# Substitutions in a minibinder against an SRCR domain of human M160

How does a small helical protein hold on to a surface that water already solvates well? The site on this SRCR domain of human scavenger receptor cysteine-rich type 1 protein M160 is mostly loop, rich in carboxylates and short of hydrophobic side chains. A binder has to make up for the water it displaces from these polar groups.

Target sequence: LRLVGGSNRCSGRLEVYFQGRWGTVCDDGWNSKAAAVVCSQLDCPSSIIGMGLGNASTGYGKIWLDDVSCDGDESDLWSCRNSGWGNNDCSHSEDVGVICS

Starting binder: SRAERIARRIRDLALRPRPDLEEIVRAYEELGRERLSKYELRRIFRRVTGSEEAARIGMKIARQARDPNELDRLQMRIMALRFRREVLRAAQ

A model of the two together, with the target as the first chain:
């Protein structure tokens, strides 16, 4: 996964690579534990995680994950509970943004 | 229903001239403990507010409220202001 459009590689719109395509993640059910998994996966600082619900930095294309529910100790985001790859009822106005610093 | 009663209380609290965000967050936590699906929550808030936008926001807050930590509660306060804006707009 990656963070796009932020001030550095540890901030931005969350994108996940699946089946040869980058896609976004919907903020339905998103919480600070899921943001912690993202920051950990990127080897970014995570002392206080600012989660940008309603981030205006909208993406396009596929929305890969929705209803993501993490305990906080998962090794990768898609191991958290979710609705399955590509399954969502979202629009890109609901794309998750993360700030790890 | 109990969930609908809580949602109406949230709407009423949000419409106060000087809303108490802590009271609103506590009401969302009550609703989060009902553990309703996102579809049920969206339906309830749509009925209560008459606004699809308010319904989406209310649903997201209520889902975040299921087991919130202090960072989650801060975000819920911010989102509650957005909910209020949409409810006020729908009342116009």
């Amino acid at each position: 996964l990656r963070l796009v459009g932020g001030s550095n590689r540890c901030s931005g719109r969350l994108e996940v690579y699946f089946q040869g395509r980058w896609g976004t993640v919907c903020d339905d059910g998103w919480n600070s534990k899921a943001a912690a998994v993202v920051c950990s996966q990127l080897d970014c600082p995570s002392s206080i995680i600012g989660m940008g619900l309603g981030n205006a930095s909208t993406g396009y294309g596929k929305i890969w994950l929705d209803d993501v529910s993490c305990d906080g100790d998962e090794s990768d985001l898609w191991s958290c509970r979710n609705s399955g790859w590509g399954n969502n009822d979202c629009s890109h106005s609901e794309d998750v943004g993360v700030i790890c610093s | 229903s109990r969930a609908e009663r809580i949602a109406r209380r949230i709407r009423d609290l949000a419409l106060r001239p000087r809303p108490d965000l802590e009271e609103i967050v506590r009401a969302y936590e009550e609703l989060g403990r009902e553990r309703l699906s996102k579809y049920e929550l969206r339906r309830i808030f749509r009925r209560v507010t008459g606004s699809e936008e308010a319904a989406r926001i209310g649903m997201k807050i209520a889902r975040q409220a299921r087991d919130p930590n202090e960072l989650d509660r801060l975000q819920m306060r911010i989102m509650a202001l957005r909910f209020r804006r949409e409810v006020l707009r729908a009342a116009q």

All structures here, and all changes in binding, come from computation rather than measurement. Each mutant is compared with the parent sequence, meaning the best design up to that point. Residues belong to the binder unless marked as the target's.

## R63→Y

What happens when tyrosine replaces an arginine in helix 4? Computed binding goes down. The substitution removes a positive charge that could suit an acidic site, but neither design docks reliably, so this is only an inference.

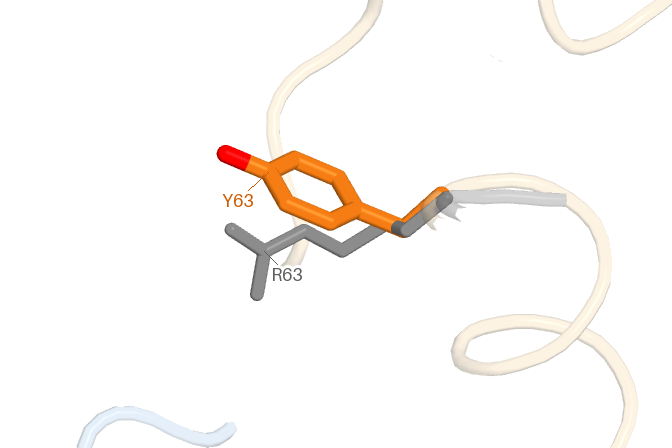
R63→Y, with the old binder overlaid on the new pose, the old side chain gray and the new one orange; target residues, blue in these close-ups, are too distant to appear here. These views use one predicted model apiece and draw its polar contacts as dashes; only those that persist from model to model count as bonds in the text.

## G32→A + Q75→N

What comes of adding a methyl group in helix 2 and shortening an amide in helix 5? Predicted binding is about the same. Both changes are chemically modest, and there is no dependable pose from which to read contacts. Neither is kept.

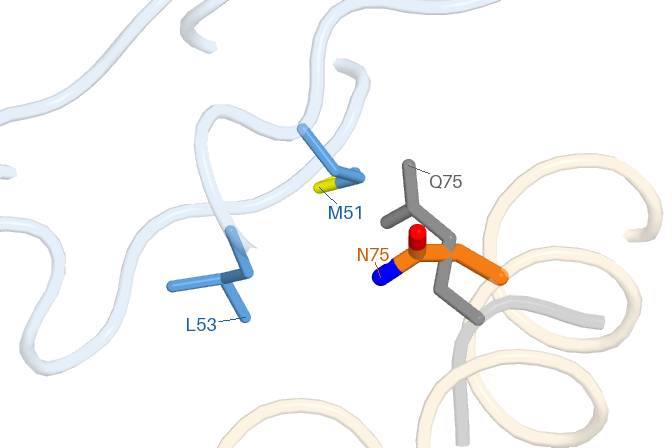
Q75→N with target M51 and L53.

## E23→A

Does removing a carboxylate from helix 2 matter? The mutant is a slightly poorer predicted binder. With the docking uncertain, the cause is unclear, but making the binder less negative does not automatically help.

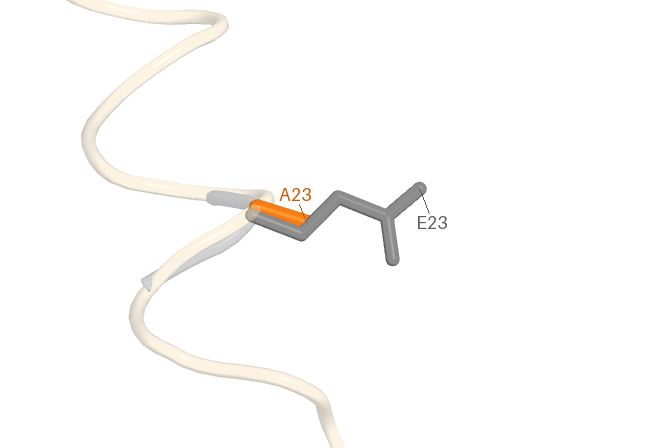
E23→A, with the old binder overlaid on the new pose and no target residue in range.

## L21→P

How does proline fare in place of a leucine in helix 2? Predicted binding is essentially unchanged, and the parent sequence stays. P21 makes no lasting contact with the target. Proline often disrupts helices, but here it carries no evident cost.

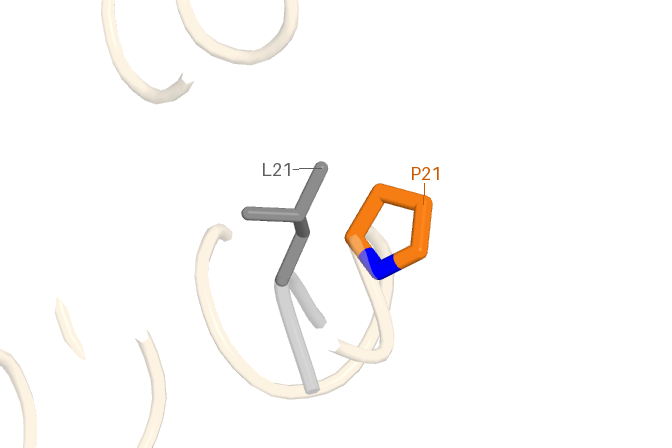
L21→P, with no target residue near enough to draw.

## R63→L + Q64→S + Q75→Y

What if helix 4 takes a leucine and a serine, and helix 5 a tyrosine? The mutant is expected to be a weaker binder. Neither design has a trustworthy pose. Loss of the R63 charge is again a suspect, though the other substitutions may contribute.

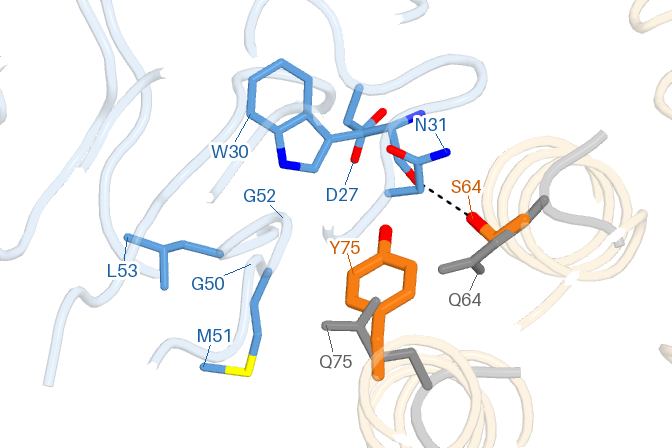
Q75→Y and Q64→S with target residues including W30, N31 and M51.

## K38→R

Can arginine stand in for lysine in helix 3? Predicted binding is reduced. The charge is the same, so the size or hydrogen-bonding geometry of the side chain may matter, although the poses are too uncertain to show how.

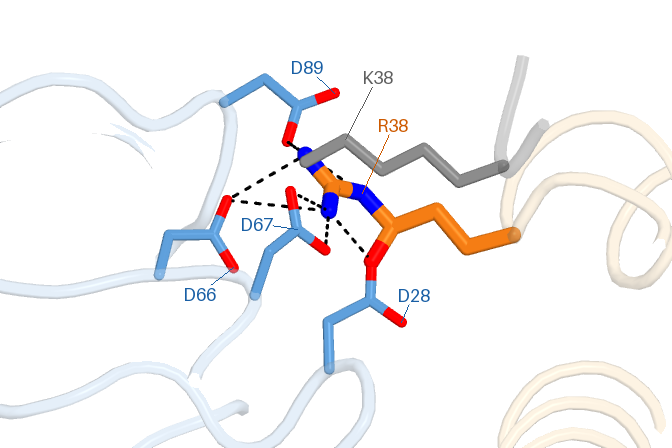
K38→R with target D28, D66, D67 and D89.

## K60→H + D72→T

What follows from replacing a base in helix 4 and an acid in helix 5? Computed binding drops. Histidine is mostly uncharged at neutral pH and threonine has no carboxylate, but without reliable contacts the loss cannot be assigned to either.

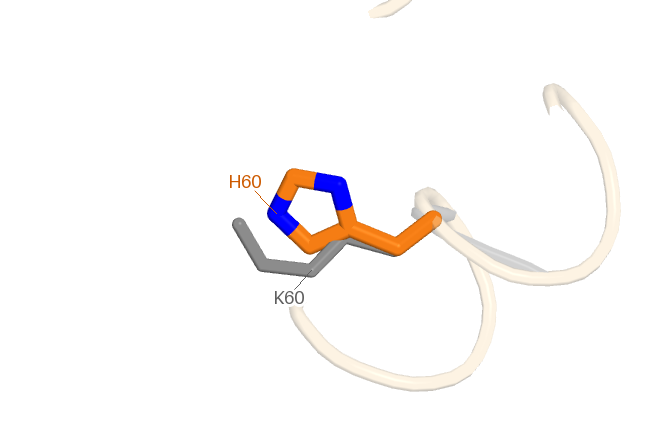
K60→H, with the old binder superimposed on the new pose and no target residue nearby.

## N69→H + D72→S

What do a histidine in a loop and a serine in helix 5 do together? They make a poorer predicted binder, and the docking remains unresolved. This mutant and the previous one both lose D72, which suggests a role for it without isolating one. The starting design is still the parent sequence.

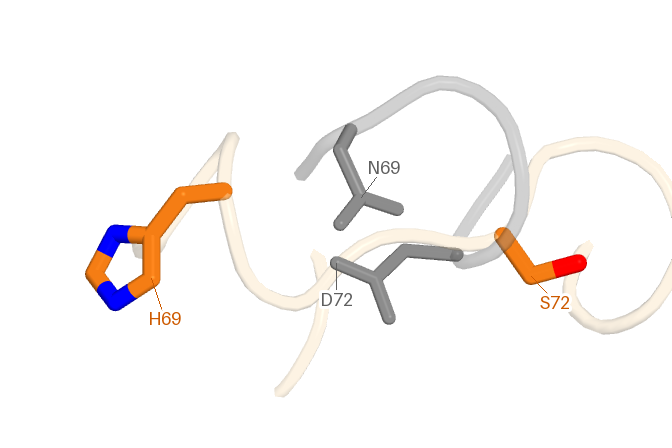
D72→S and N69→H, with the old binder overlaid on the new pose and no target residue in range.

## E53→L + D67→N

What happens when two acids, in helix 4 and the following loop, become neutral? Predicted binding is improved, and this mutant becomes the parent sequence. The binder now takes a defined pose, with a backbone hydrogen bond between N67 and target K33, while L53 has no persistent partner. Less repulsion from the acidic site may help, but the two substitutions cannot be credited separately.

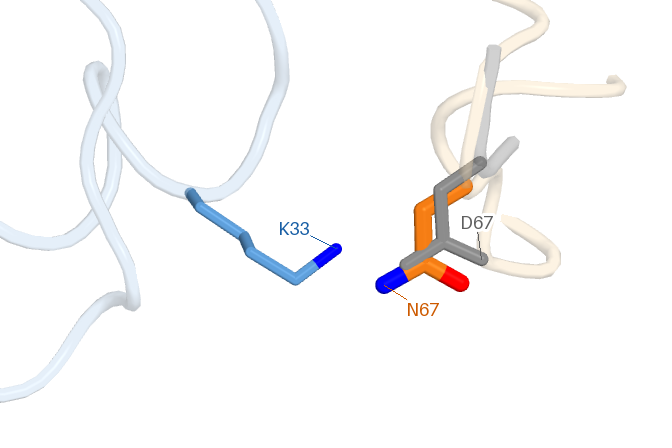
D67→N with target K33.

## G32→A

How does this helix 2 substitution behave alone in the new parent sequence? Computed binding holds about level, and glycine stays. Neither residue steadily touches the target. Elsewhere, L71 loses its packing against target I49, apparently at little cost.

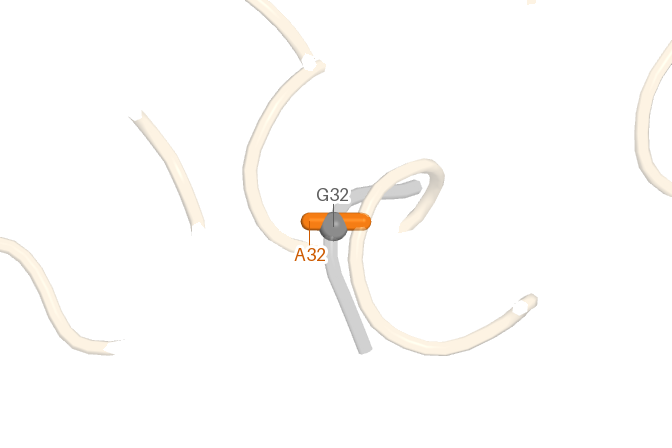
G32→A, with no target residue close enough to show.

## N69→A + L71→E

What results from an alanine in the loop and a glutamate in helix 5? Predicted binding is reduced. In the parent sequence, N69 hydrogen-bonds to target S32, and L71 rests against target S32 and I49. The mutant no longer docks reliably, perhaps because alanine cannot make that bond, or because a carboxylate is a poor neighbour for isoleucine.

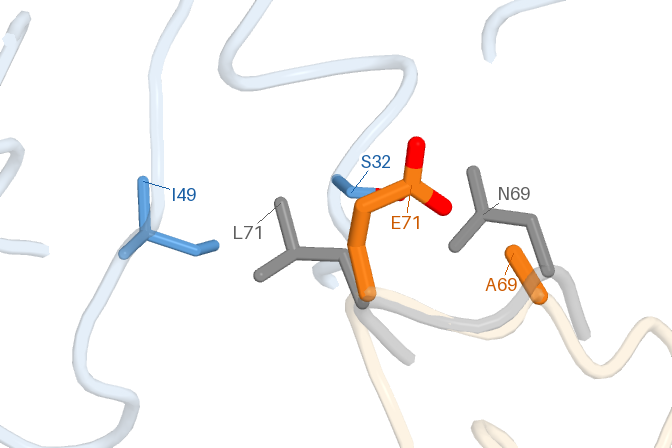
L71→E and N69→A with target S32 and I49.

## M59→Q + Q64→M

What if a methionine and a glutamine in helix 4 trade places? Computed binding goes down, and the pose becomes uncertain. Beforehand, M59 only grazes target D28, and Q64 brushes target W30, N31 and M51. Such light contacts do not explain the loss.

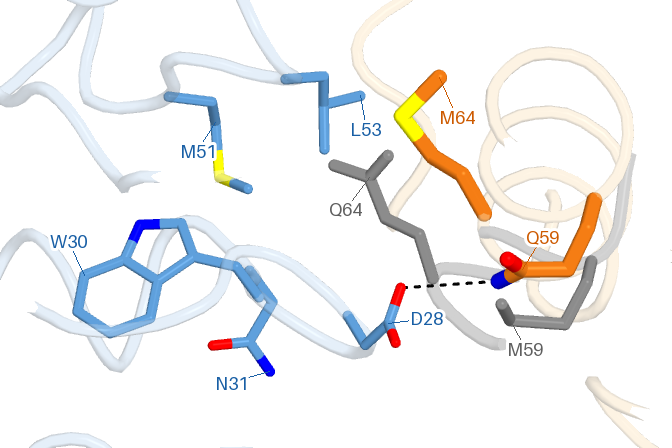
Q64→M and M59→Q with target D28, W30, N31 and M51.

## K38→Y + R63→N + Q64→I

How does the binder respond to tyrosine in helix 3, with asparagine and isoleucine in helix 4? It is expected to be a much weaker binder. In the parent sequence, K38 forms salt bridges with target D28, D66, D67 and D89, while R63 pairs with target D67 and lies against target G29. Q64 touches the target only lightly. The mutant has no settled pose, most plausibly because neutral side chains leave those carboxylates without their countercharges.

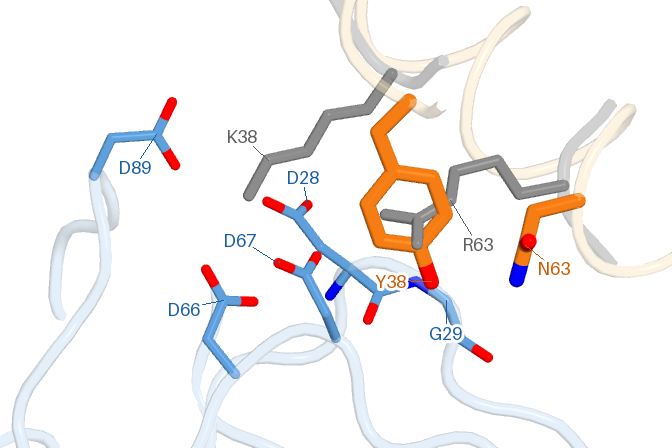
K38→Y and R63→N with target D28, G29, D66, D67 and D89.

## M59→Q + N67→E + L74→M

What comes of glutamine in helix 4, glutamate in the loop and methionine in helix 5? Computed binding goes up sharply, and all three are carried forward. Q59 hydrogen-bonds to target D28, which methionine only skimmed. E67 forms a salt bridge with target K33 in place of the backbone hydrogen bond. Position 74 has no steady contact before or after, and elsewhere R42 gains a salt bridge to target D28.

The new polar pairings probably account for the gain, but no substitution is isolated. M59→Q also appears in a poorer predicted binder, alongside Q64→M, so it does not guarantee improvement.

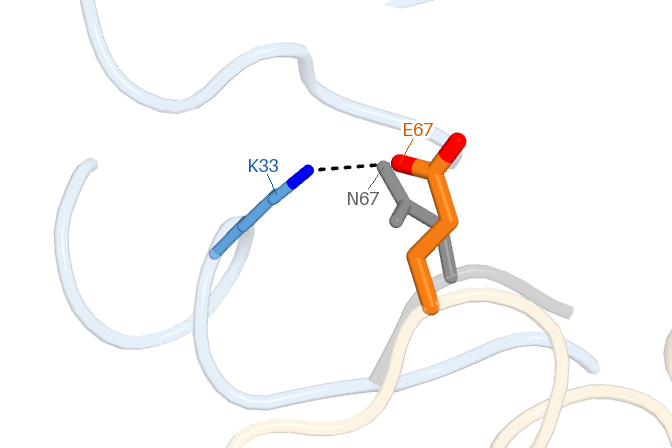
N67→E with target K33.

## Q75→N

Does shortening this helix 5 amide matter on its own? Predicted binding is practically unchanged, and glutamine is retained. Both side chains lie against target M51, so the contact seems to accept either length.

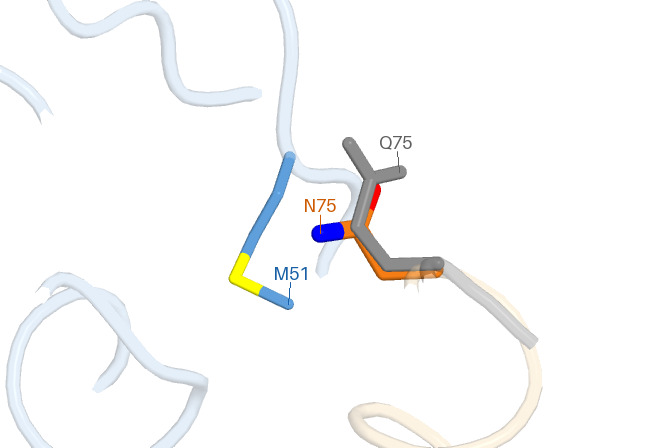
Q75→N with target M51.

## I57→V

What does trimming one carbon from a helix 4 side chain do? It gives a slightly better predicted binder, which becomes the parent sequence. Neither isoleucine nor valine keeps contact with the target, so the interface offers no explanation for this small gain.

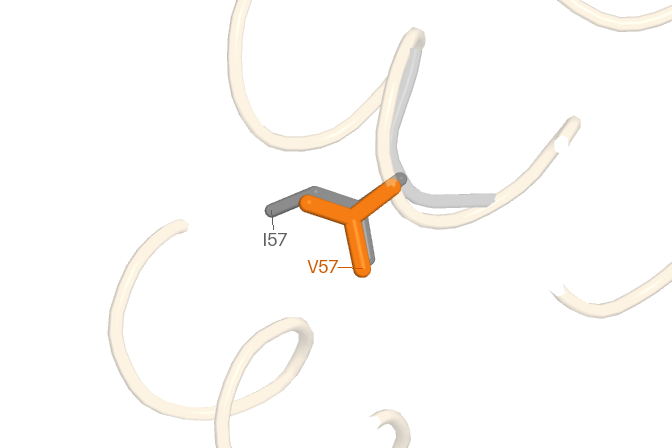
I57→V, with no target residue within drawing range.

## L71→N

How does an amide compare with leucine in helix 5? Computed binding stays about the same, and leucine remains. N71 still sits against target S32 and adds a hydrogen bond to the backbone of target I49. However, the salt bridge from E67 to target K33 disappears, as does the packing of K38 against target D67 and of D72 against target S32. The gain and losses may cancel.

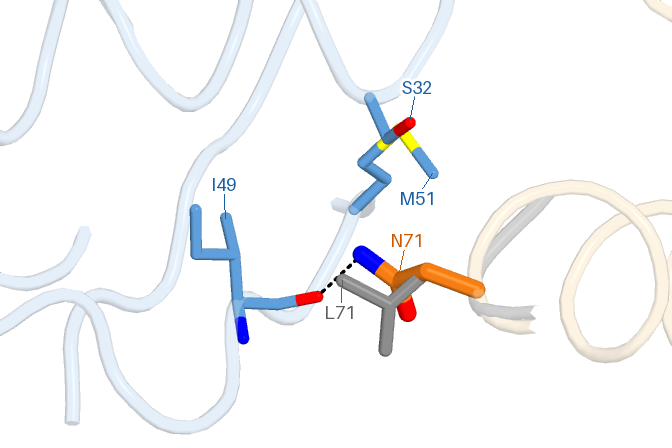
L71→N with target S32, I49 and M51.

## R63→H + D72→N

What happens with histidine in helix 4 and asparagine in helix 5? Predicted binding is greatly reduced, and no dependable pose remains. In the parent sequence, R63 lies against target G29 and bridges to target D67, while D72 nestles against target S32 and hydrogen-bonds to its backbone and side chain. Histidine lacks arginine's reach and steady charge, and asparagine accepts hydrogen bonds less strongly than aspartate. Either change, or both, could be responsible.

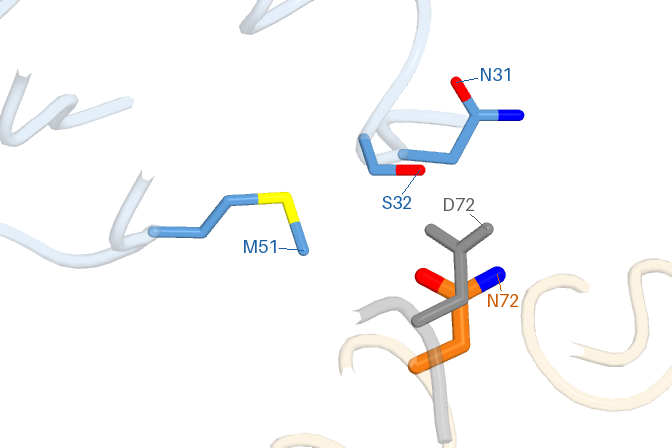
D72→N with target N31, S32 and M51.

## The resulting design and what the target wants

The best design carries E53→L + I57→V + M59→Q + D67→E + L74→M, with position 67 passing through asparagine on the way. It is expected to be a far stronger binder than the start, and its interface is modelled with confidence.

Final sequence: SRAERIARRIRDLALRPRPDLEEIVRAYEELGRERLSKYELRRIFRRVTGSELAARVGQKIARQAREPNELDRMQMRIMALRFRREVLRAAQ

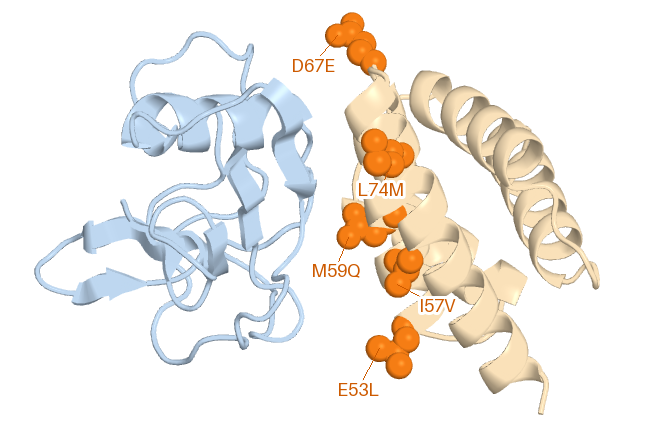
The whole final complex, with the target pale blue, the binder pale orange and the side chains that differ from the start as orange spheres.

The predictions favor long, positively charged side chains on helices 3 and 4, facing the target's acidic loops. K38 sits among target D28, D66, D67 and D89, and R42 also reaches target D28 and D89. R56 pairs with target E94, K60 with target D27, D28 and E94, and R63 with target D67. Neutral donors complete this face, with Y39 bonding to target D89 and Q59 to target D28.

Beside the acidic loops, the favored chemistry changes. The acidic E67 meets target K33, while N69 and D72 hydrogen-bond to target S32. Q64, L71 and Q75 pack against target N31, S32 and M51 respectively, and asparagine is tolerated at 71 or 75.

The predictions argue against replacing R63 or K38, even with arginine in the latter case. With less certainty, since the evidence comes from combined substitutions, they also discourage replacing K60, Q64, N69 or D72, or placing an acid at 71.